How can a binder grip a small greasy patch bordered by positive charges? The target, a Cro/C1-type helix-turn-helix DNA-binding protein from Paenibacillus, offers hydrophobic side chains on its helices with lysines close by. Our binder is a nanobody. All structures and binding effects here are computed predictions, not measurements.

Target: MFVKERSRFGIFIDCHGIKQEKIREISKVSRETISRVCKNRDYMPAGKTMKALVAATRMLTGKQVKSDDFWM

Starting nanobody: EVQVVESGGGLVQPGGSLRLSCAASGFSFGSSLIVLGWYRQAPGNQHERVAIILSDGSTEYPDSVKGRFTISRDNAKNTGYLQMNSLKSEDTAVYYCATLVRDASGDITPYWGQGTQVTVSS

In silico complex, binder last:
Amino acid sequence: MFVKERSRFGIFIDCHGIKQEKIREISKVSRETISRVCKNRDYMPAGKTMKALVAATRMLTGKQVKSDDFWM
Amino acid sequence: EVQVVESGGGLVQPGGSLRLSCAASGFSFGSSLIVLGWYRQAPGNQHERVAIILSDGSTEYPDSVKGRFTISRDNAKNTGYLQMNSLKSEDTAVYYCATLVRDASGDITPYWGQGTQVTVSS
Repeated sequence: MFVKERSRFGIFIDCHGIKQEKIREISKVSRETISRVCKNRDYMPAGKTMKALVAATRMLTGKQVKSDDFWM
Repeated sequence: EVQVVESGGGLVQPGGSLRLSCAASGFSFGSSLIVLGWYRQAPGNQHERVAIILSDGSTEYPDSVKGRFTISRDNAKNTGYLQMNSLKSEDTAVYYCATLVRDASGDITPYWGQGTQVTVSS
């Protein structure tokens, strides 16, 4: 059963070949929260969580992404 | 007060080598460092990741530098390194060191250096 579309964040890490587990290791955000962020387009994580996910993604890709790229 | 400072940039001939250093203060690599990375930016381009090393020692490189660049760290000296061999003109850029650090309260924070210029020119 798949209820929600993959989020902008989820699509981004998929497009860059980044596994969710690598994001978890670096961001220290829980596995459950990362899964929810990636699988639920409508989920808005807390601001501290957004910052951690963006920081991990910047370190892994070198891209100058911002929270606005993923959560508007 | 956490700081990271790059050094070792300069002018080098094609085919040459340079070693960049990333000296850290205000935290310990052995206990607090999650990720150390090297990034570069040439004029008019976006930042490009050139190497990362994670706390478990694993490393990643893009194809453009794989086999030529090696990231490393020395926890005793609290310093990261980028060994750059077989340099090409396309490697010309400002090189930045960045760290992702877990502080005493458990928060994670990125720290970026100000960059060091590498110029590969005959």

Numbering runs sequentially along each chain, not by an antibody scheme. Substituted residues always belong to the binder, and the partners they touch belong to the target. Each mutant is built on the running best, initially the starting nanobody.

## Mutant 1

Ile52, in CDR2, grazes target Met59 and Leu60. Does binding get worse or better with Ile52 to Val?

Result: Worse, the prediction says. No reliable binding pose emerges, so even this light contact may need isoleucine's extra carbon.

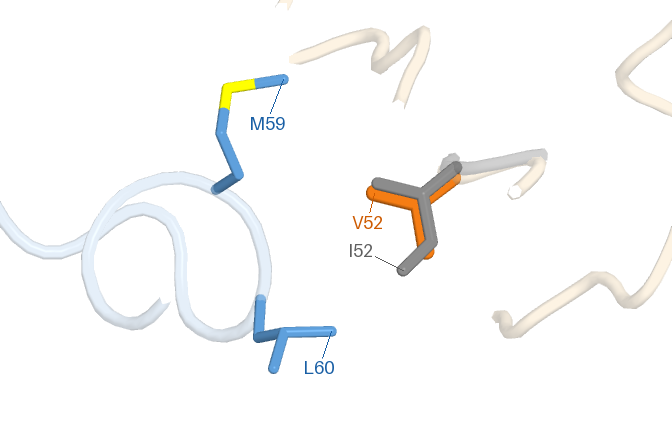
Ile52 to Val beside target Met59 and Leu60, with the old side chain gray, the new orange and target residues blue. The close-ups each come from a single predicted structure, whose polar contacts are dashed; the text follows the consensus of the predictions, so the two can differ.

## Mutant 2

Ile34 rests against target Ile26, Ile52 grazes Met59 and Leu60, and Thr99 brushes Met59. Are Ile34 to Val, Ile52 to Trp and Thr99 to Met together favourable or unfavourable?

Result: Strongly unfavourable, as modelled. The nanobody cannot be placed with confidence. Tryptophan may crowd the interface, but its effect is not isolated.

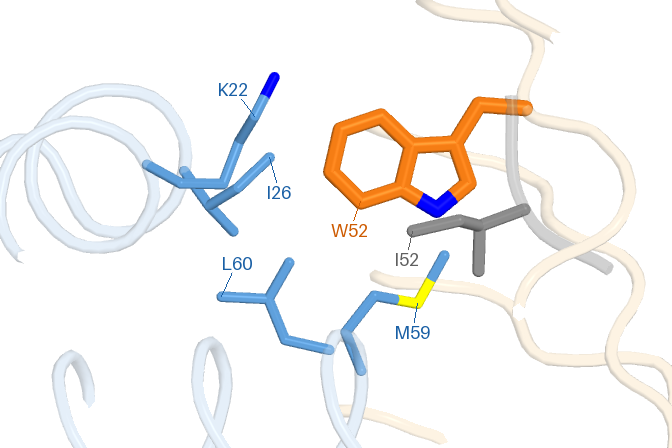
Ile52 to Trp, with target Lys22, Ile26, Met59 and Leu60.

## Mutant 3

Leu54 touches target Ile26, Glu60 grazes Lys22, Arg102 sits near the similarly charged Lys28, and Ile108 meets Ser27 and Ala52. Suppose we change Leu54 to Val, Glu60 to Leu, Arg102 to Lys and Ile108 to Leu. Is that an upgrade?

Result: Yes, a predicted upgrade, and all four carry forward. Val54 keeps Ile26, Leu108 keeps Ser27, and binder Leu60 brushes target Leu60. Binder Ser58 gains a hydrogen bond to Lys22. Lys102 has no stable partner, so reduced repulsion may contribute.

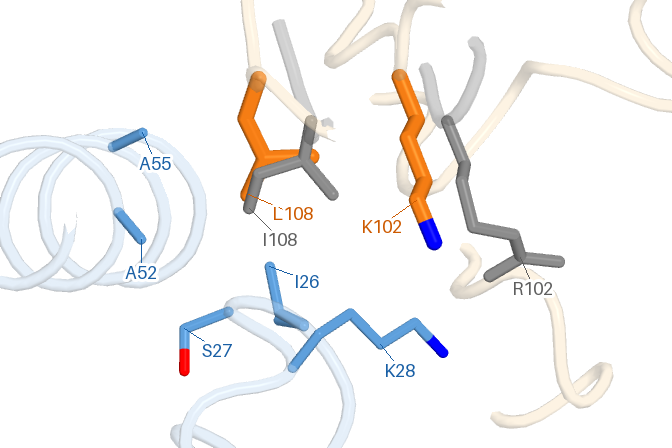
Ile108 to Leu and Arg102 to Lys, with target Ser27, Lys28 and Ala52.

## Mutant 4

Lys102, in CDR3, makes no lasting contact. Is the Lys102 to Gln mutant worse at binding than the running best?

Result: No, it is predicted to be better, and it is kept. Gln102 lightly touches target Lys28, which binder Ile34 now also contacts. Removing a positive charge probably makes that lysine easier to approach.

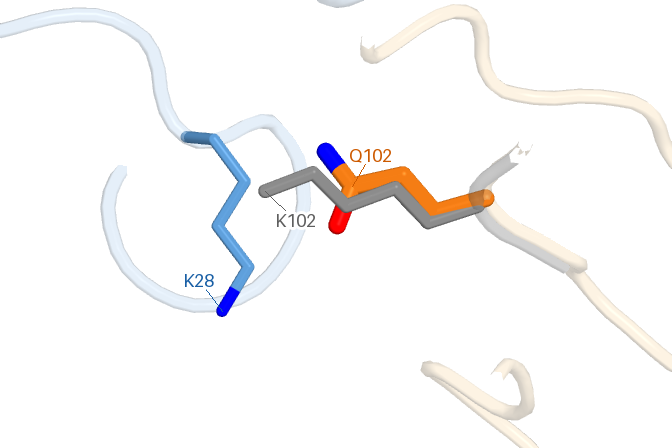
Lys102 to Gln, with target Lys28.

## Mutant 5

Val35 contacts target Ile26 and Met59, Asp56 lies near the likewise negative Glu25, and Ser58 grazes Lys22. Does binding improve or decline with Val35 to Ile, Asp56 to Leu and Ser58 to Thr?

Result: It is expected to decline sharply. Despite the removal of a like charge, there is no dependable pose, and so no contacts to explain the loss.

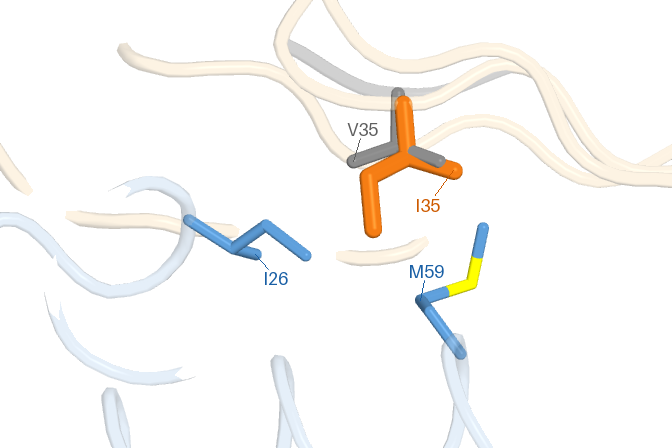
Val35 to Ile, with target Ile26 and Met59.

## Mutant 6

Val35 touches target Ile26 and Met59, binder Leu60 skims target Lys22 and Leu60, and Leu108 is here modelled against Ser27 and Ala52. Are Val35 to Leu, Leu60 to Glu and Leu108 to Val favourable or unfavourable?

Result: Favourable by prediction, and this becomes the running best. Leu35 keeps both partners, Glu60 grazes Lys22, and Val108 meets Lys28. Binder Ala98 and Leu100 gain contact with Met59 and Ile26 respectively, suggesting a snugger fit on the hydrophobic patch.

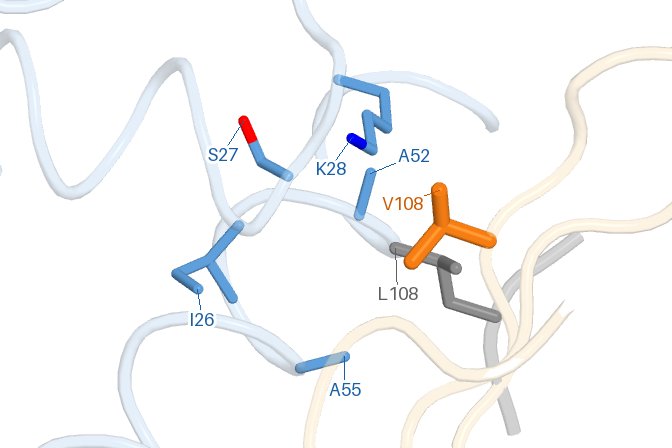
Leu108 to Val, with target Ser27, Lys28 and Ala52.

## Mutant 7

Ser58 brushes target Lys22, Ala98 touches Met59, and Asp107 forms a salt bridge with Lys48. Would Ser58 to Thr, Ala98 to Ser and Asp107 to Ile be an upgrade?

Result: No, a large computed downgrade. Ser98 still touches Met59, but Thr58 and Ile107 lack stable partners. Losing the salt bridge is a plausible cause, as is putting a hydroxyl against methionine.

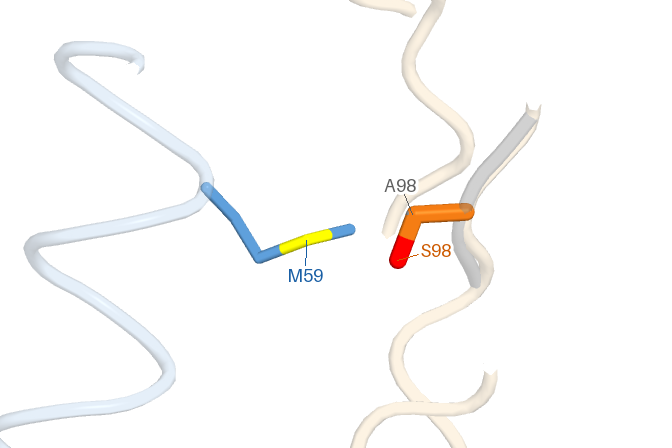
Ala98 to Ser, with target Met59.

## Mutant 8

Leu35, in CDR1, spans target Ile26 and Met59. Is Leu35 to Val worse than the running best?

Result: Yes, predicted binding is worse. Valine reaches the same partners, so leucine's greater length probably fills the space better. This reversal isolates a benefit from Leu35.

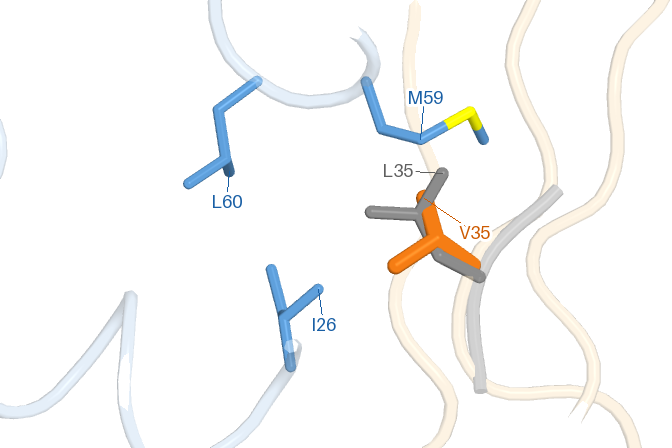
Leu35 to Val, with target Ile26, Met59 and Leu60.

## Mutant 9

Leu100, in CDR3, also spans target Ile26 and Met59. Does Leu100 to Val make binding worse or better?

Result: Worse, as computed. Val100 retains Met59 but loses Ile26, apparently for lack of reach. New contacts elsewhere, including binder Trp112 with Met59, do not compensate.

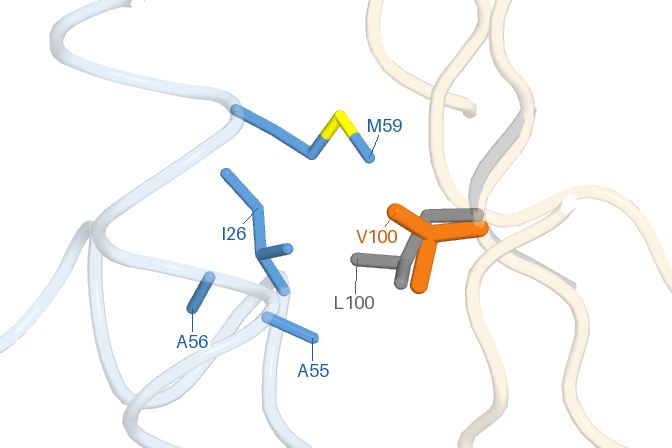
Leu100 to Val, with target Ile26, Ala55, Ala56 and Met59.

## Mutant 10

Gln102 now lies against target Lys28. Is Gln102 to Tyr favourable or unfavourable?

Result: Unfavourable in the prediction. Tyrosine also lies against Lys28, so the contacts leave the difference unexplained.

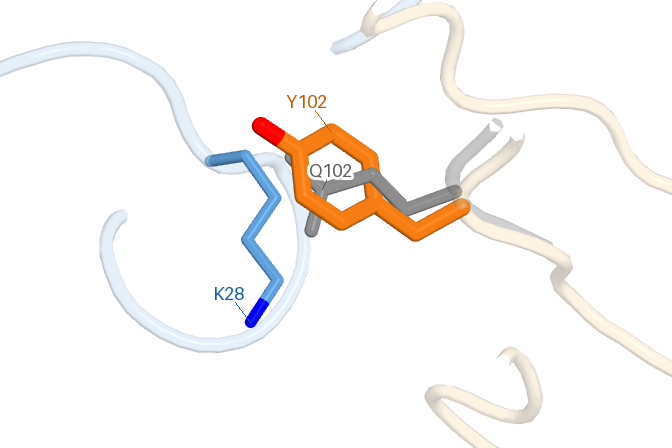
Gln102 to Tyr, with target Lys28.

## Mutant 11

Val54 touches target Ile26, Ala104 has no regular partner, and Pro110 meets Ala55. Suppose we change Val54 to Ser, Ala104 to Ser and Pro110 to Ile. Is that an upgrade?

Result: No, more of a wash as modelled, so the running best stays. Ser54 trades Ile26 for a hydrogen bond to Lys22, Ser104 remains free, and Ile110 adds Arg58 and Met59. Gains and losses may cancel.

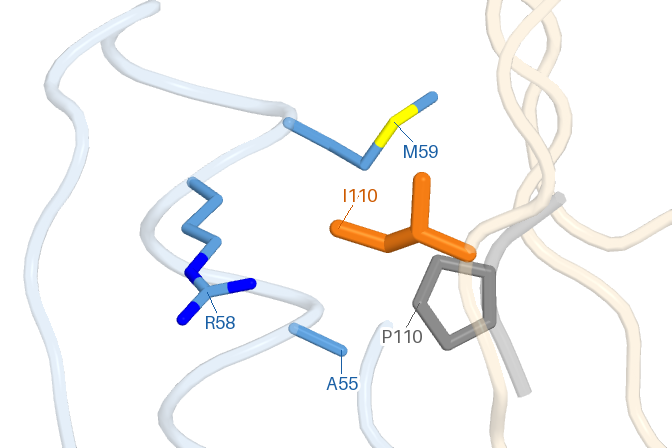
Pro110 to Ile, with target Ala55, Arg58 and Met59.

## Mutant 12

Ile52, Ala98 and Leu100 all border target Met59, while Asp107 pairs with Lys48. Is a mutant with Ile52 to Lys, Ala98 to Phe, Leu100 to Met and Asp107 to Gln worse than the running best?

Result: Yes, far worse by prediction, with no trustworthy pose. Added charge, crowding around Met59 and removal of the acid could each contribute.

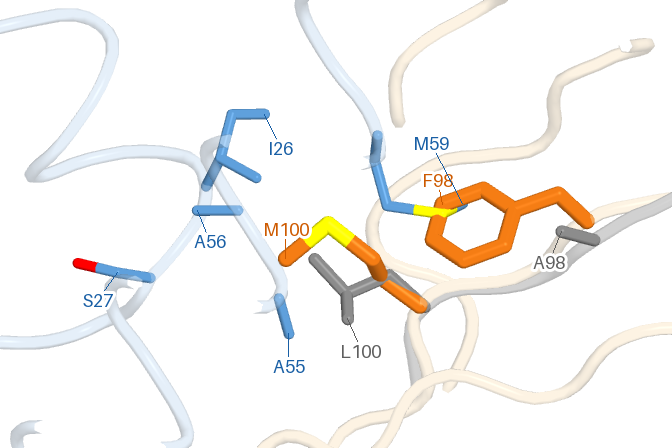
Leu100 to Met and Ala98 to Phe, laid onto the earlier pose, with target Ile26 and Met59.

## Mutant 13

Gln102 contacts target Lys28 and Pro110 contacts Ala55, while Ser105 and Thr109 lack steady partners. Does binding get worse or better with Gln102 to Arg, Ser105 to Gly, Thr109 to Asn and Pro110 to Ile?

Result: It is expected to get worse. Arg102, Gly105 and Asn109 hydrogen-bond to Ser27, Lys48 and Lys51 respectively, and Ile110 reaches further. However, binder Ile34 loses Lys28 and Leu100 loses Ile26. Lost packing and renewed positive charge beside Lys28 may outweigh the new bonds.

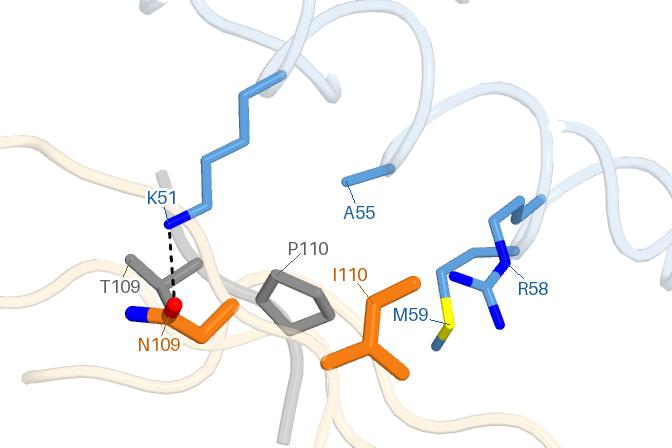
Pro110 to Ile and Thr109 to Asn, with target Lys51, Ala55, Arg58 and Met59.

## Mutant 14

Ile34 touches target Ile26 and Lys28, Gly37 skims Met59, and Pro110 meets Ala55. Are Ile34 to Glu, Gly37 to Trp and Pro110 to Ile favourable or unfavourable?

Result: Very unfavourable, as computed, and the pose is uncertain. Mutant 11 tolerates Ile110, so suspicion falls on the charge at 34 or the bulk at 37.

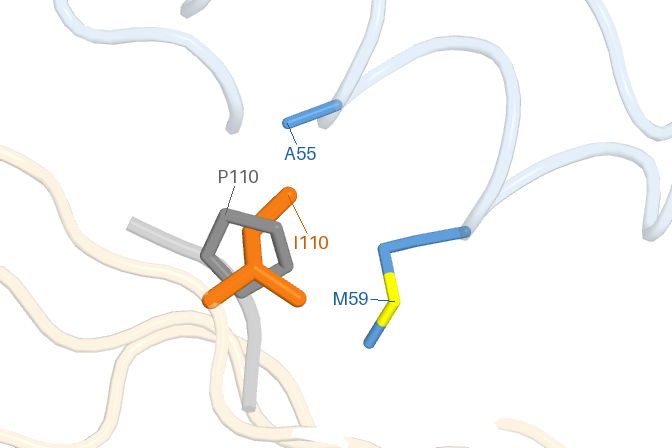
Pro110 to Ile, laid onto the earlier pose, with target Ala55 and Met59.

## Mutant 15

Ala98 and Leu100 touch target Met59, Gln102 meets Lys28, and Asp107 pairs with Lys48. Would Ala98 to Arg, Leu100 to Asp, Gln102 to Ser and Asp107 to Leu be an upgrade?

Result: No, a steep predicted downgrade, without a convincing pose. Stripping water from charged groups is costly, which may explain why this combination does not suit a hydrophobic patch.

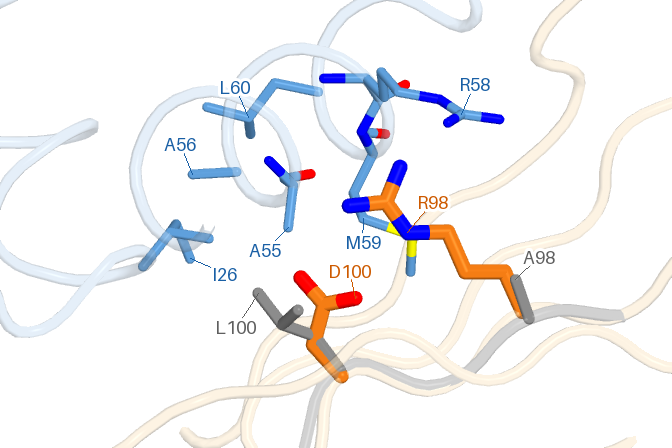
Leu100 to Asp and Ala98 to Arg, laid onto the earlier pose, with target Ile26 and Met59.

## Mutant 16

Val54 contacts target Ile26 and Pro110 contacts Ala55, while Ser105 and Thr109 remain unengaged. Do Val54 to Asp, Ser105 to Gly, Thr109 to Asn and Pro110 to Ile leave binding worse than in the running best?

Result: No, it is predicted to be about equivalent, and nothing carries forward. Asp54 forms a salt bridge with Lys22, Asn109 grazes Lys51, and Ile110 adds Met59. Mutant 13 shares the last three substitutions, which casts suspicion on its Arg102, although Asp54 could be compensating here.

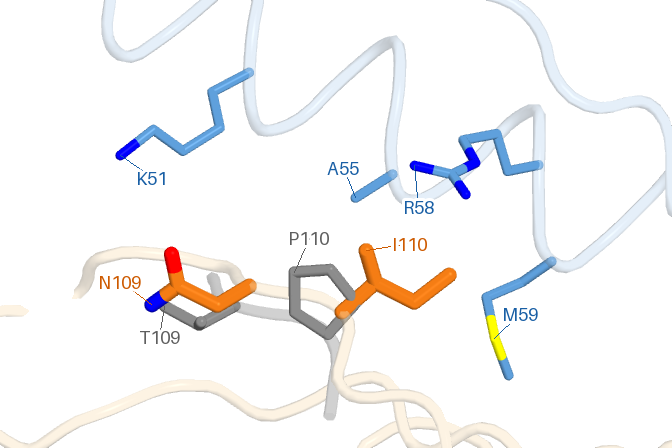
Pro110 to Ile and Thr109 to Asn, with target Lys51, Ala55, Arg58 and Met59.

## Mutant 17

Gly37 brushes target Met59, Val54 touches Ile26, Leu100 touches both, and Gln102 meets Lys28. Does binding improve or decline with Gly37 to Phe, Val54 to Lys, Leu100 to Asp and Gln102 to Glu?

Result: Modelled binding declines greatly, and no clear pose emerges. Bulk at 37 and charge at 100 echo mutants 14 and 15, though neither is tested alone.

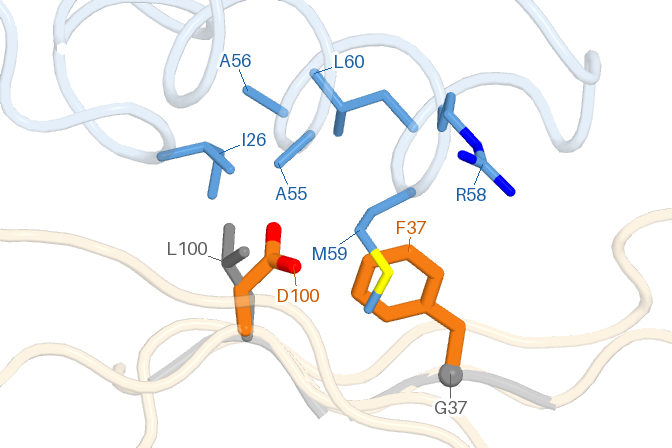
Leu100 to Asp and Gly37 to Phe, laid onto the earlier pose, with target Ile26 and Met59.

## What does this target want?

Mutant 6 is the overall best, predicted to bind far better than the start, with moderate confidence in its interface. Its net substitutions are Val35 to Leu, Leu54 to Val, Arg102 to Gln and Ile108 to Val.

Final nanobody: EVQVVESGGGLVQPGGSLRLSCAASGFSFGSSLILLGWYRQAPGNQHERVAIIVSDGSTEYPDSVKGRFTISRDNAKNTGYLQMNSLKSEDTAVYYCATLVQDASGDVTPYWGQGTQVTVSS

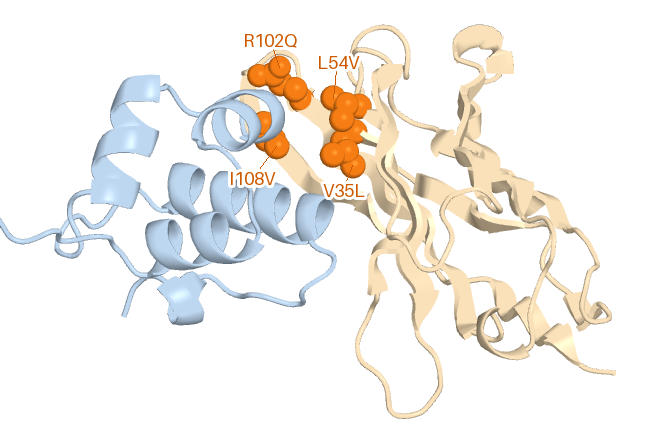
The final complex, with the target pale blue, the binder pale orange and side chains that differ from the start as orange spheres.

The predictions favour aliphatic cover over target Ile26 and Met59: leucine rather than valine at binder positions 35 and 100, supported by Ile34, Ile52 and a small Ala98. At the rim, they favour neutral Gln102 over lysine or tyrosine beside target Lys28, and probably Asp107 opposite target Lys48. Binder framework residues Tyr39 and Arg49 hydrogen-bond to the backbone of target Met59 and Leu60, though no mutant tests them.

Binder positions 54 and 110 look more forgiving, at least in combination, but extra contacts there bring no predicted gain. Mutants with several substitutions also suggest avoiding charges or large aromatic rings against the hydrophobic patch.